The surface this binder covers is a patch of β-strands and adjoining loops on a cellulose binding domain-containing protein from Streptomyces. Three exposed tryptophans lie there among serines, threonines, asparagines and a glutamine, and a 64-residue minibinder lays two helices across them.

Target sequence: MLFDGDYNEKPAYDAVLSALGGAGDPGDPGDPGDGASCTATYTRTADWSSGYNGQVTITAGAEPISSWTATVTLPAQQSVSSLWNGTPTWSGNVMTVRPSWNGTLAAGASTSFGFTAAKNGSDAAPAVGSCTAS

Starting binder: GSSDSEEIEREFLRALEELKQDYERENKRRVAAGEDGALAEAKREFIKEQRKLVADYEAKKAAS

Predicted complex (target, then binder):
Amino acid sequence: MLFDGDYNEKPAYDAVLSALGGAGDPGDPGDPGDGASCTATYTRTADWSSGYNGQVTITAGAEPISSWTATVTLPAQQSVSSLWNGTPTWSGNVMTVRPSWNGTLAAGASTSFGFTAAKNGSDAAPAVGSCTAS
Amino acid sequence: GSSDSEEIEREFLRALEELKQDYERENKRRVAAGEDGALAEAKREFIKEQRKLVADYEAKKAAS
């Protein structure tokens, strides 16, 4: 078997585009200019006794986006030693991450940023807070 | 000892950092060259390389 999971054949982003952009429909006026949206999901891509690499996948919603902002809360004992494909700013144990080169996404498309964290005695997963698109 | 273990981990973290820097540089190049179609495979390869570095590190730790 050459596939590795249940989700390899479902490119959901095309379906959203066709459902919302039909000809002759002026669109939903309840979405005032902020139709751009994103979701952020976390996975741990590598793990060792003292640390791990995490990845946050940013997926554009029904509209293309030119930028995204994601928040991630680290367990209080953990620290991030490096981050790539994004630019972090910190407030305590919360990082706000913006794109470095990867801010533009077609509707339904995905990108990611990643980081290395030191566990410092905590193996808890970080929490993704929000994803905001423009 | 613990000094050897600290050196093994430092070398590992250095190798991870170099891998990340190369990956980010290549992604910027691919986007600038219009090669957006190669980004998904590059990410899979990068994750595979991360995991290989972890396995090599774990093997060195077990041998020390």

Nothing here is measured: the structures are models, and every effect on binding comes from a computed score. All swaps are in the binder. Each mutant is built on and compared with the template, meaning the best design so far.

How does F12→Y + Q50→T + E58→W fare? It scores below the starting design. There, F12 rests on target W48, Q50 hydrogen-bonds to target T45 and N53, and E58 grazes target W48 and S49. The mutant cannot be placed on the target with confidence, and no single swap can be blamed.

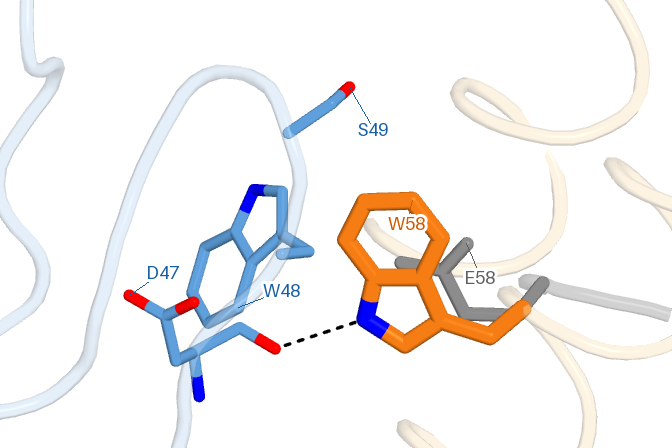
E58→W is shown beside target D47, W48 and S49, with the old side chain gray, the new one orange and target residues blue. Here and below, any dashes link polar atoms that lie close in one sampled model; a bond that most other predictions lack is treated as absent in the text.

What does E24→I do on the first helix? The score is about unchanged. Glutamate touches target W84 and N85 and hydrogen-bonds to the N85 backbone and to S100. Isoleucine keeps only the W84 contact, so nonpolar packing may make up for the lost bonds. The template stays.

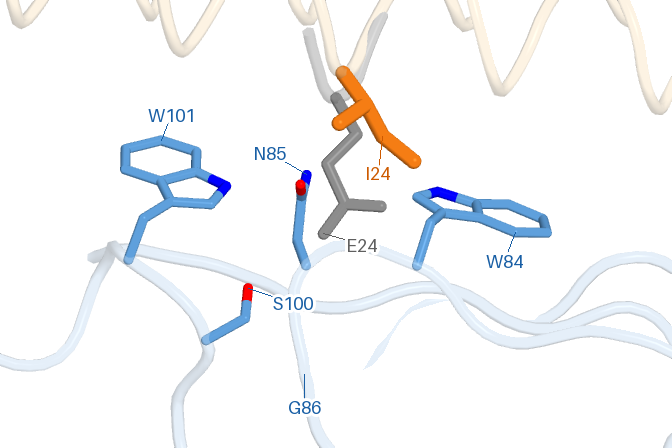
E24→I is shown with target W84, N85, S100 and W101.

What about F12→L alone? It is predicted to strengthen binding greatly and becomes the template. Leucine lies against target W48 just as phenylalanine does. Elsewhere, binder Y23 gains a hydrogen bond to target N85, while binder Q50 loses its hold on target T45 and N53. The smaller side chain may let the helices settle differently, though the contacts do not explain so large a gain.

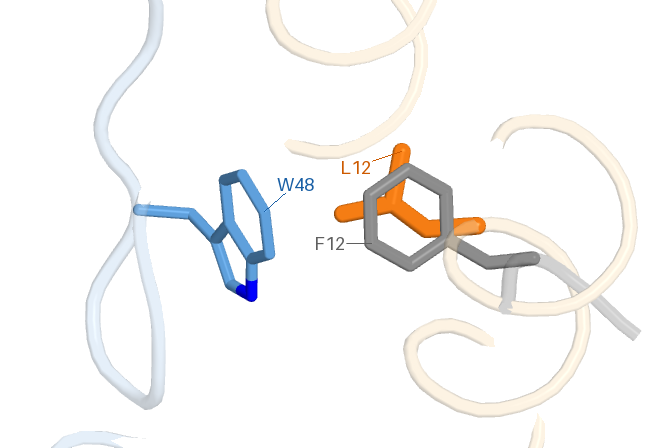
F12→L is shown next to target W48.

How does the same exchange work on the second helix, as F46→L? The predicted effect is strongly negative. Phenylalanine sits against target W84, whereas leucine makes no lasting contact and the binder adopts another pose. A flat ring probably suits this tryptophan better than a branched chain.

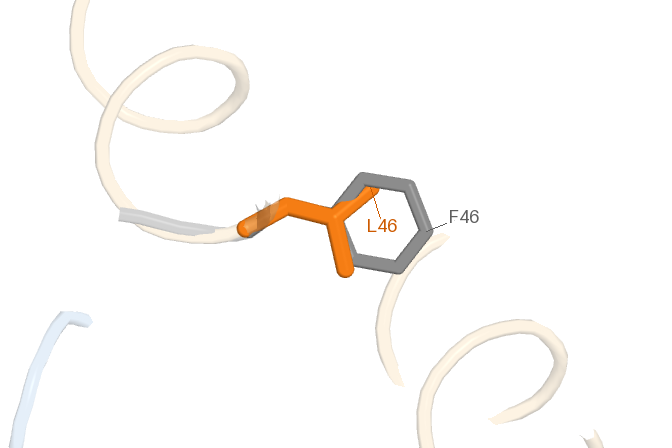
F46→L is shown with the template overlaid on the mutant's pose and no target residue close enough to draw.

What follows from R51→T? This mutant scores far below the template. Arginine hydrogen-bonds to the backbone of target T45, which threonine only brushes, and the bond from binder Y23 to target N85 also disappears. Threonine likely lacks the reach, and its β-branched side chain is also poorly suited to a helix.

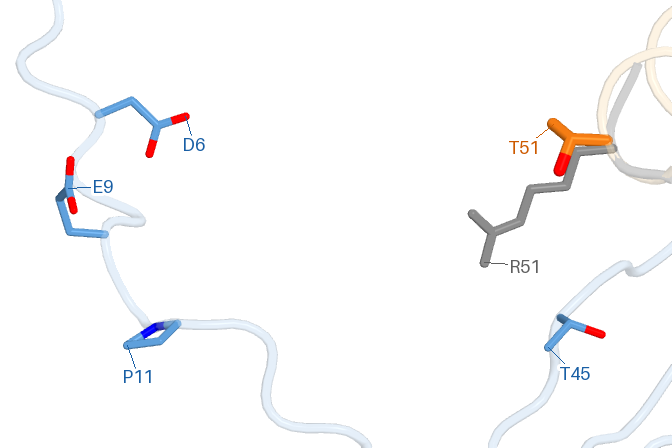
R51→T is shown with target D6, E9, P11 and T45.

Does moving a methyl group, in I47→L, matter? The swap is predicted to weaken binding. Isoleucine nestles against target T45, while leucine just skims target E9 and Q55. Binder Q50 regains a bond to target N53, but binder Y23 and R51 lose theirs. Side-chain shape seems to help position the helix here.

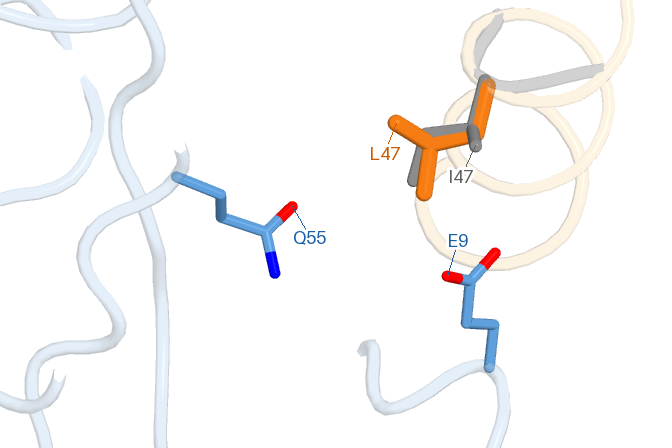
I47→L is shown near target E9 and Q55, with the template overlaid on the mutant's pose.

What happens with Y23→F? It scores below the template. Both rings contact target W84, but phenylalanine has no hydroxyl for the hydrogen bond to target N85. That missing bond is the simplest explanation.

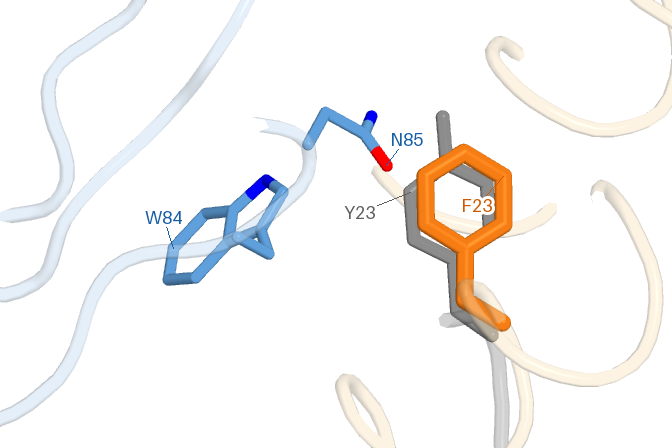
Y23→F is shown with target W84 and N85.

How does E9→T compare? It scores roughly level with the template, which is kept. The binder's glutamate hydrogen-bonds to target S50, whereas threonine has no stable partner and the pose changes. A similar score can thus conceal a different arrangement.

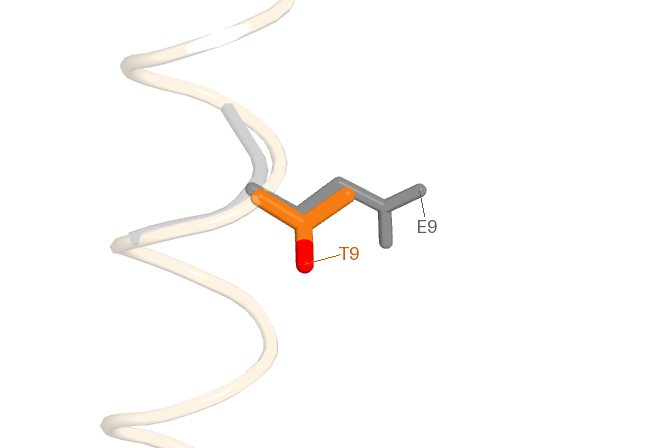
E9→T is shown with the template overlaid on the mutant's pose and no target residue within drawing range.

What is the effect of L12→I? Predicted binding weakens sharply. Leucine's contact with target W48 is lost and the binder sits differently. Isoleucine is equally large and about as hydrophobic, but branches closer to the backbone. Since phenylalanine and leucine both reach W48, that early branch may be the obstacle.

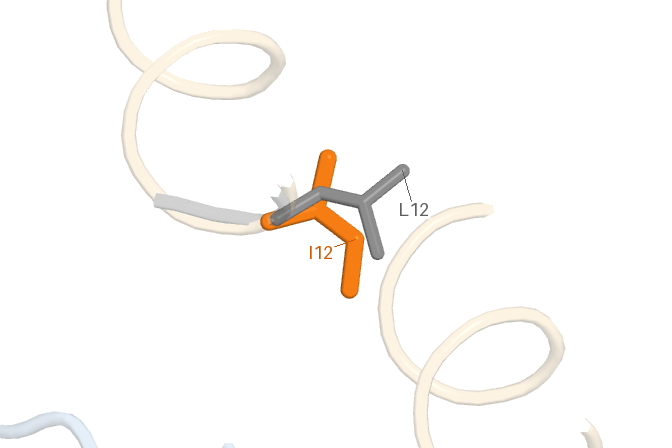
L12→I is shown with the template overlaid on the mutant's pose and no target residue near enough to appear.

Where does R51→A land? It scores below the template, though by less than the threonine mutant. Alanine cannot bond to the target T45 backbone and makes no persistent contact. Both replacements point to the value of arginine's reach, and alanine's readiness to form a helix may soften the loss.

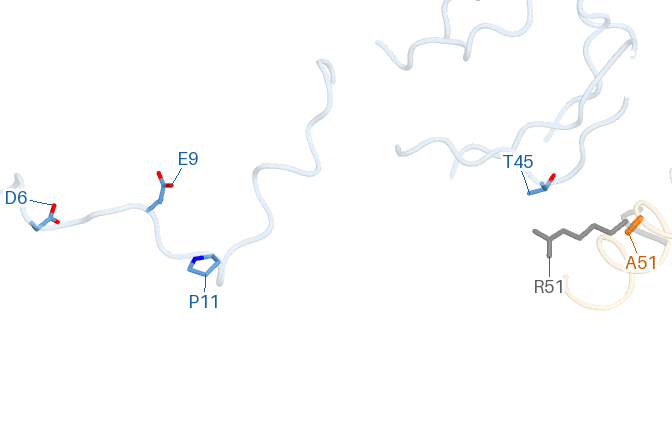
R51→A is shown with target D6, E9, P11 and T45.

What comes of V54→M? The predicted effect is large and negative. Valine touches target W48, and methionine reaches both W48 and A46. Binder Q50 picks up a bond to target N53, but binder Y23 and R51 lose their bonds to target N85 and T45. The longer chain may push the helix out of place, costing more than the added contact returns.

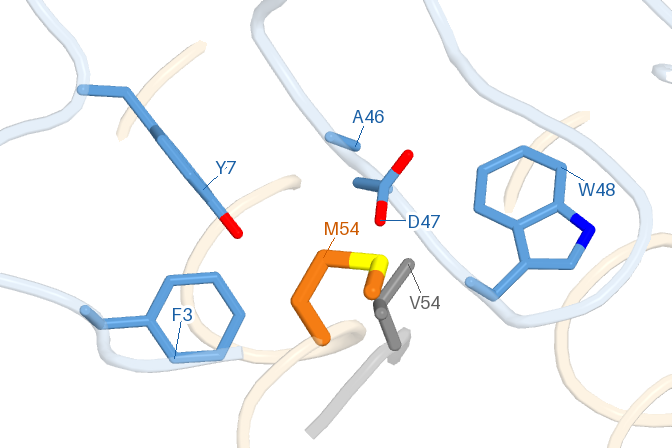
V54→M is shown with target F3, Y7, A46, D47 and W48.

How does E24→L perform? It is predicted to weaken binding. In this template, glutamate contacts target W84 and bonds to the N85 backbone. Leucine does neither, and the pose shifts. Isoleucine's retained W84 contact may explain why it was tolerated, although it was tried on an earlier template.

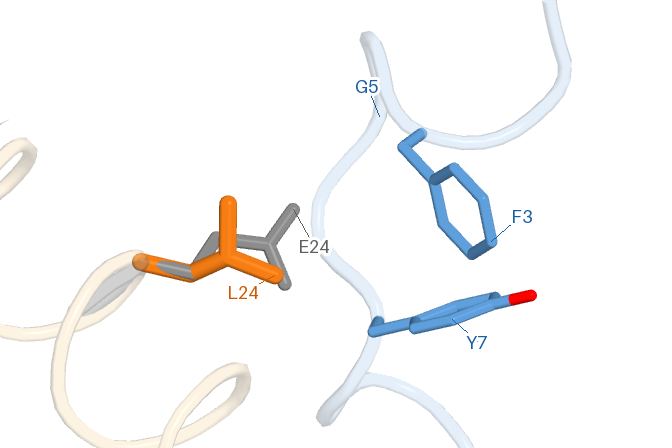
E24→L is shown near target F3, G5 and Y7, with the template overlaid on the mutant's pose.

What about K20→Q + E24→M + K48→L? Together they score far below the template. Q20 keeps lysine's contact with target W84 and adds bonds to target S82 and T116. M24 touches W84 but gives up the bond to the N85 backbone, and binder position 48 has no regular contact either way. Binder E17 and Y23 also lose their bonds to target S82 and N85. These losses may outweigh the gains, but the swaps cannot be judged separately.

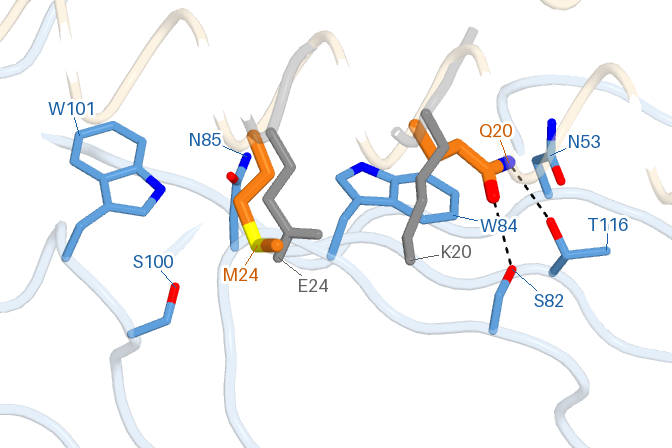
K20→Q + E24→M is shown with target S82, W84, N85 and T116 among the surrounding residues.

Does E9→D, which keeps the charge, change anything? The predicted effect is strongly negative. Aspartate, one carbon shorter, loses the bond to target S50, and the binder takes a different pose. Threonine also loses that bond with little change in score, so the contacts do not account for this drop.

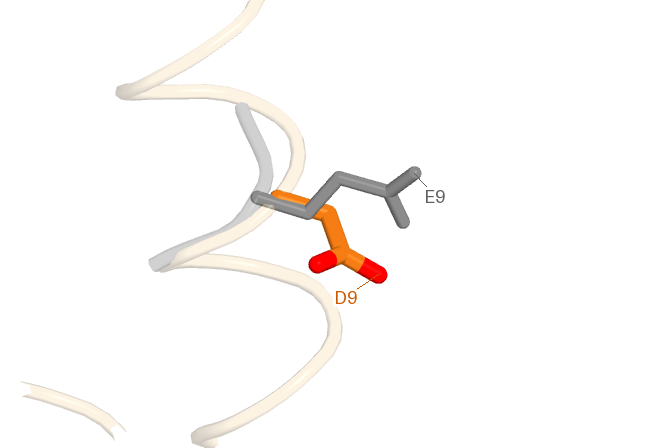
E9→D is shown with the template overlaid on the mutant's pose and no target residue close enough to include.

What does L13→V do? It scores far below the template. Leucine leans on target W48, but the valine mutant yields no reliable pose. Shorter reach and a poorer fit to the helix are plausible causes, though there are no dependable contacts to check them against.

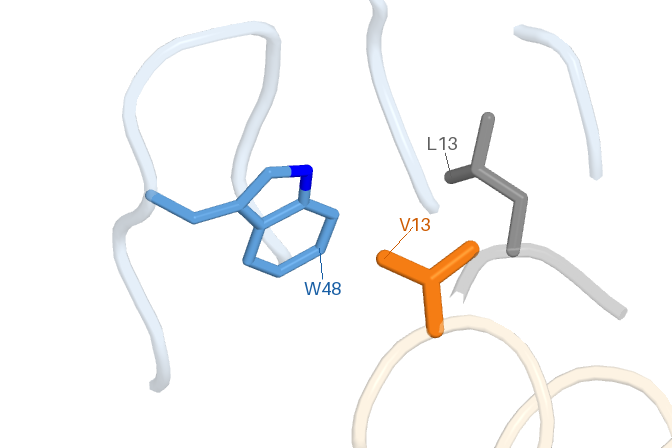
L13→V is shown beside target W48.

And L16→F, one turn along the helix? This swap is predicted to strengthen binding substantially and is carried forward. Leucine touches only target W48, while phenylalanine spans W48, N53 and T116. Binder Q50 also bonds to target N53 and settles against W84. The broad ring appears to fill space over the strands that leucine leaves open.

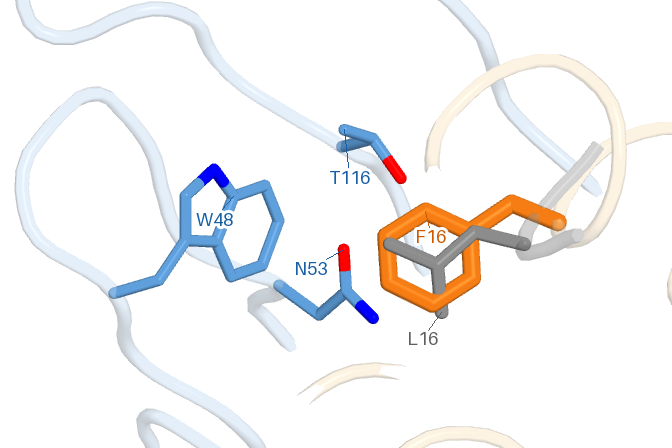
L16→F is shown with target W48, N53 and T116.

How does K20→G + K43→E + F46→H turn out? It scores above the template and replaces it. K20 bonds to target S82 and rests on W84, which glycine scarcely touches. E43 hydrogen-bonds to target Q55 and S112, which lysine only grazes, and H46 keeps a ring against W84. Binder E24 trades its W84 contact for a bond to target S100, while binder E17 and Y23 exchange their bonds to target S82 and N85 for packing. The new bonds at position 43 may help, but the gain belongs to the three swaps together.

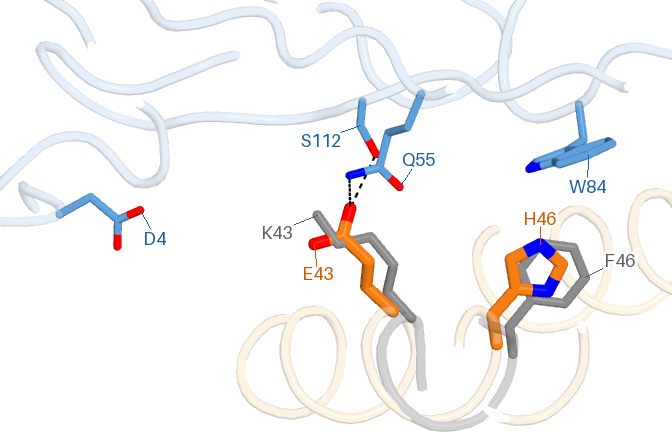
K43→E + F46→H is shown with target D4, Q55, W84 and S112.

What changes with E43→Q? Predicted binding stays about the same, and E43 is retained. Glutamine bonds to target Q55 and S112 just as glutamate does. This suggests that length and hydrogen bonding count for more here than negative charge.

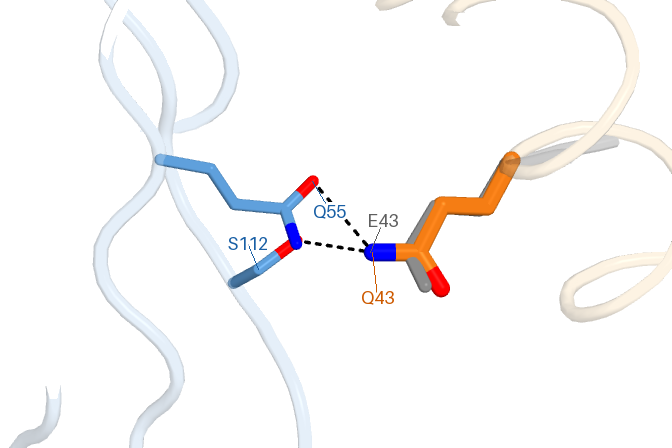
E43→Q is shown with target Q55 and S112.

The best design carries F12→L + L16→F + K20→G + K43→E + F46→H. It scores far above the starting design, and its interface is modelled with confidence.

Final binder: GSSDSEEIERELLRAFEELGQDYERENKRRVAAGEDGALAEAEREHIKEQRKLVADYEAKKAAS

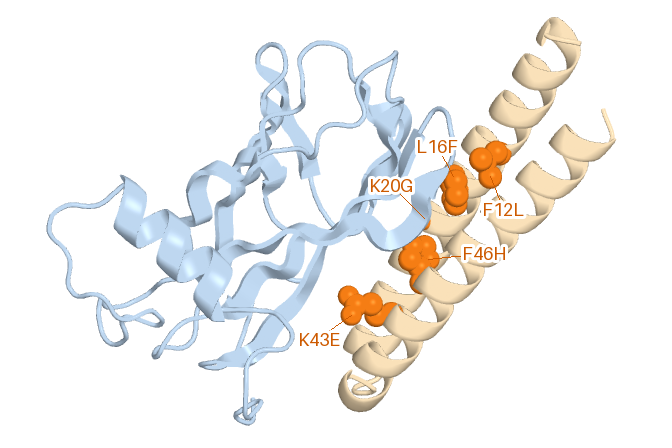
The whole final complex is shown with the target pale blue, the binder pale orange and side chains that differ from the start as orange spheres.

The predictions favor a binder that covers the target's three tryptophans with closely fitted side chains. Around target W48, they favor leucine at binder positions 12 and 13, phenylalanine at 16 and a compact valine at 54, with Y57 alongside. Against target W84, they favor tyrosine at 23 and a ring at 46, where histidine has been tried only with other swaps. Binder N27, K28, V31 and L39 cover target W101, though none has been varied.

Around these contacts, the models favor isoleucine at binder position 47 against target T45, arginine at 51 to reach that residue's backbone, and glutamate or glutamine at 43 for target Q55 and S112. Binder E9, E24 and Q50 supply further hydrogen bonds. The swaps to avoid, by these predictions, are β-branched residues at 12 and 13, leucine at 24, 46 or 47, methionine at 54, short side chains at 51, phenylalanine at 23 and aspartate at 9.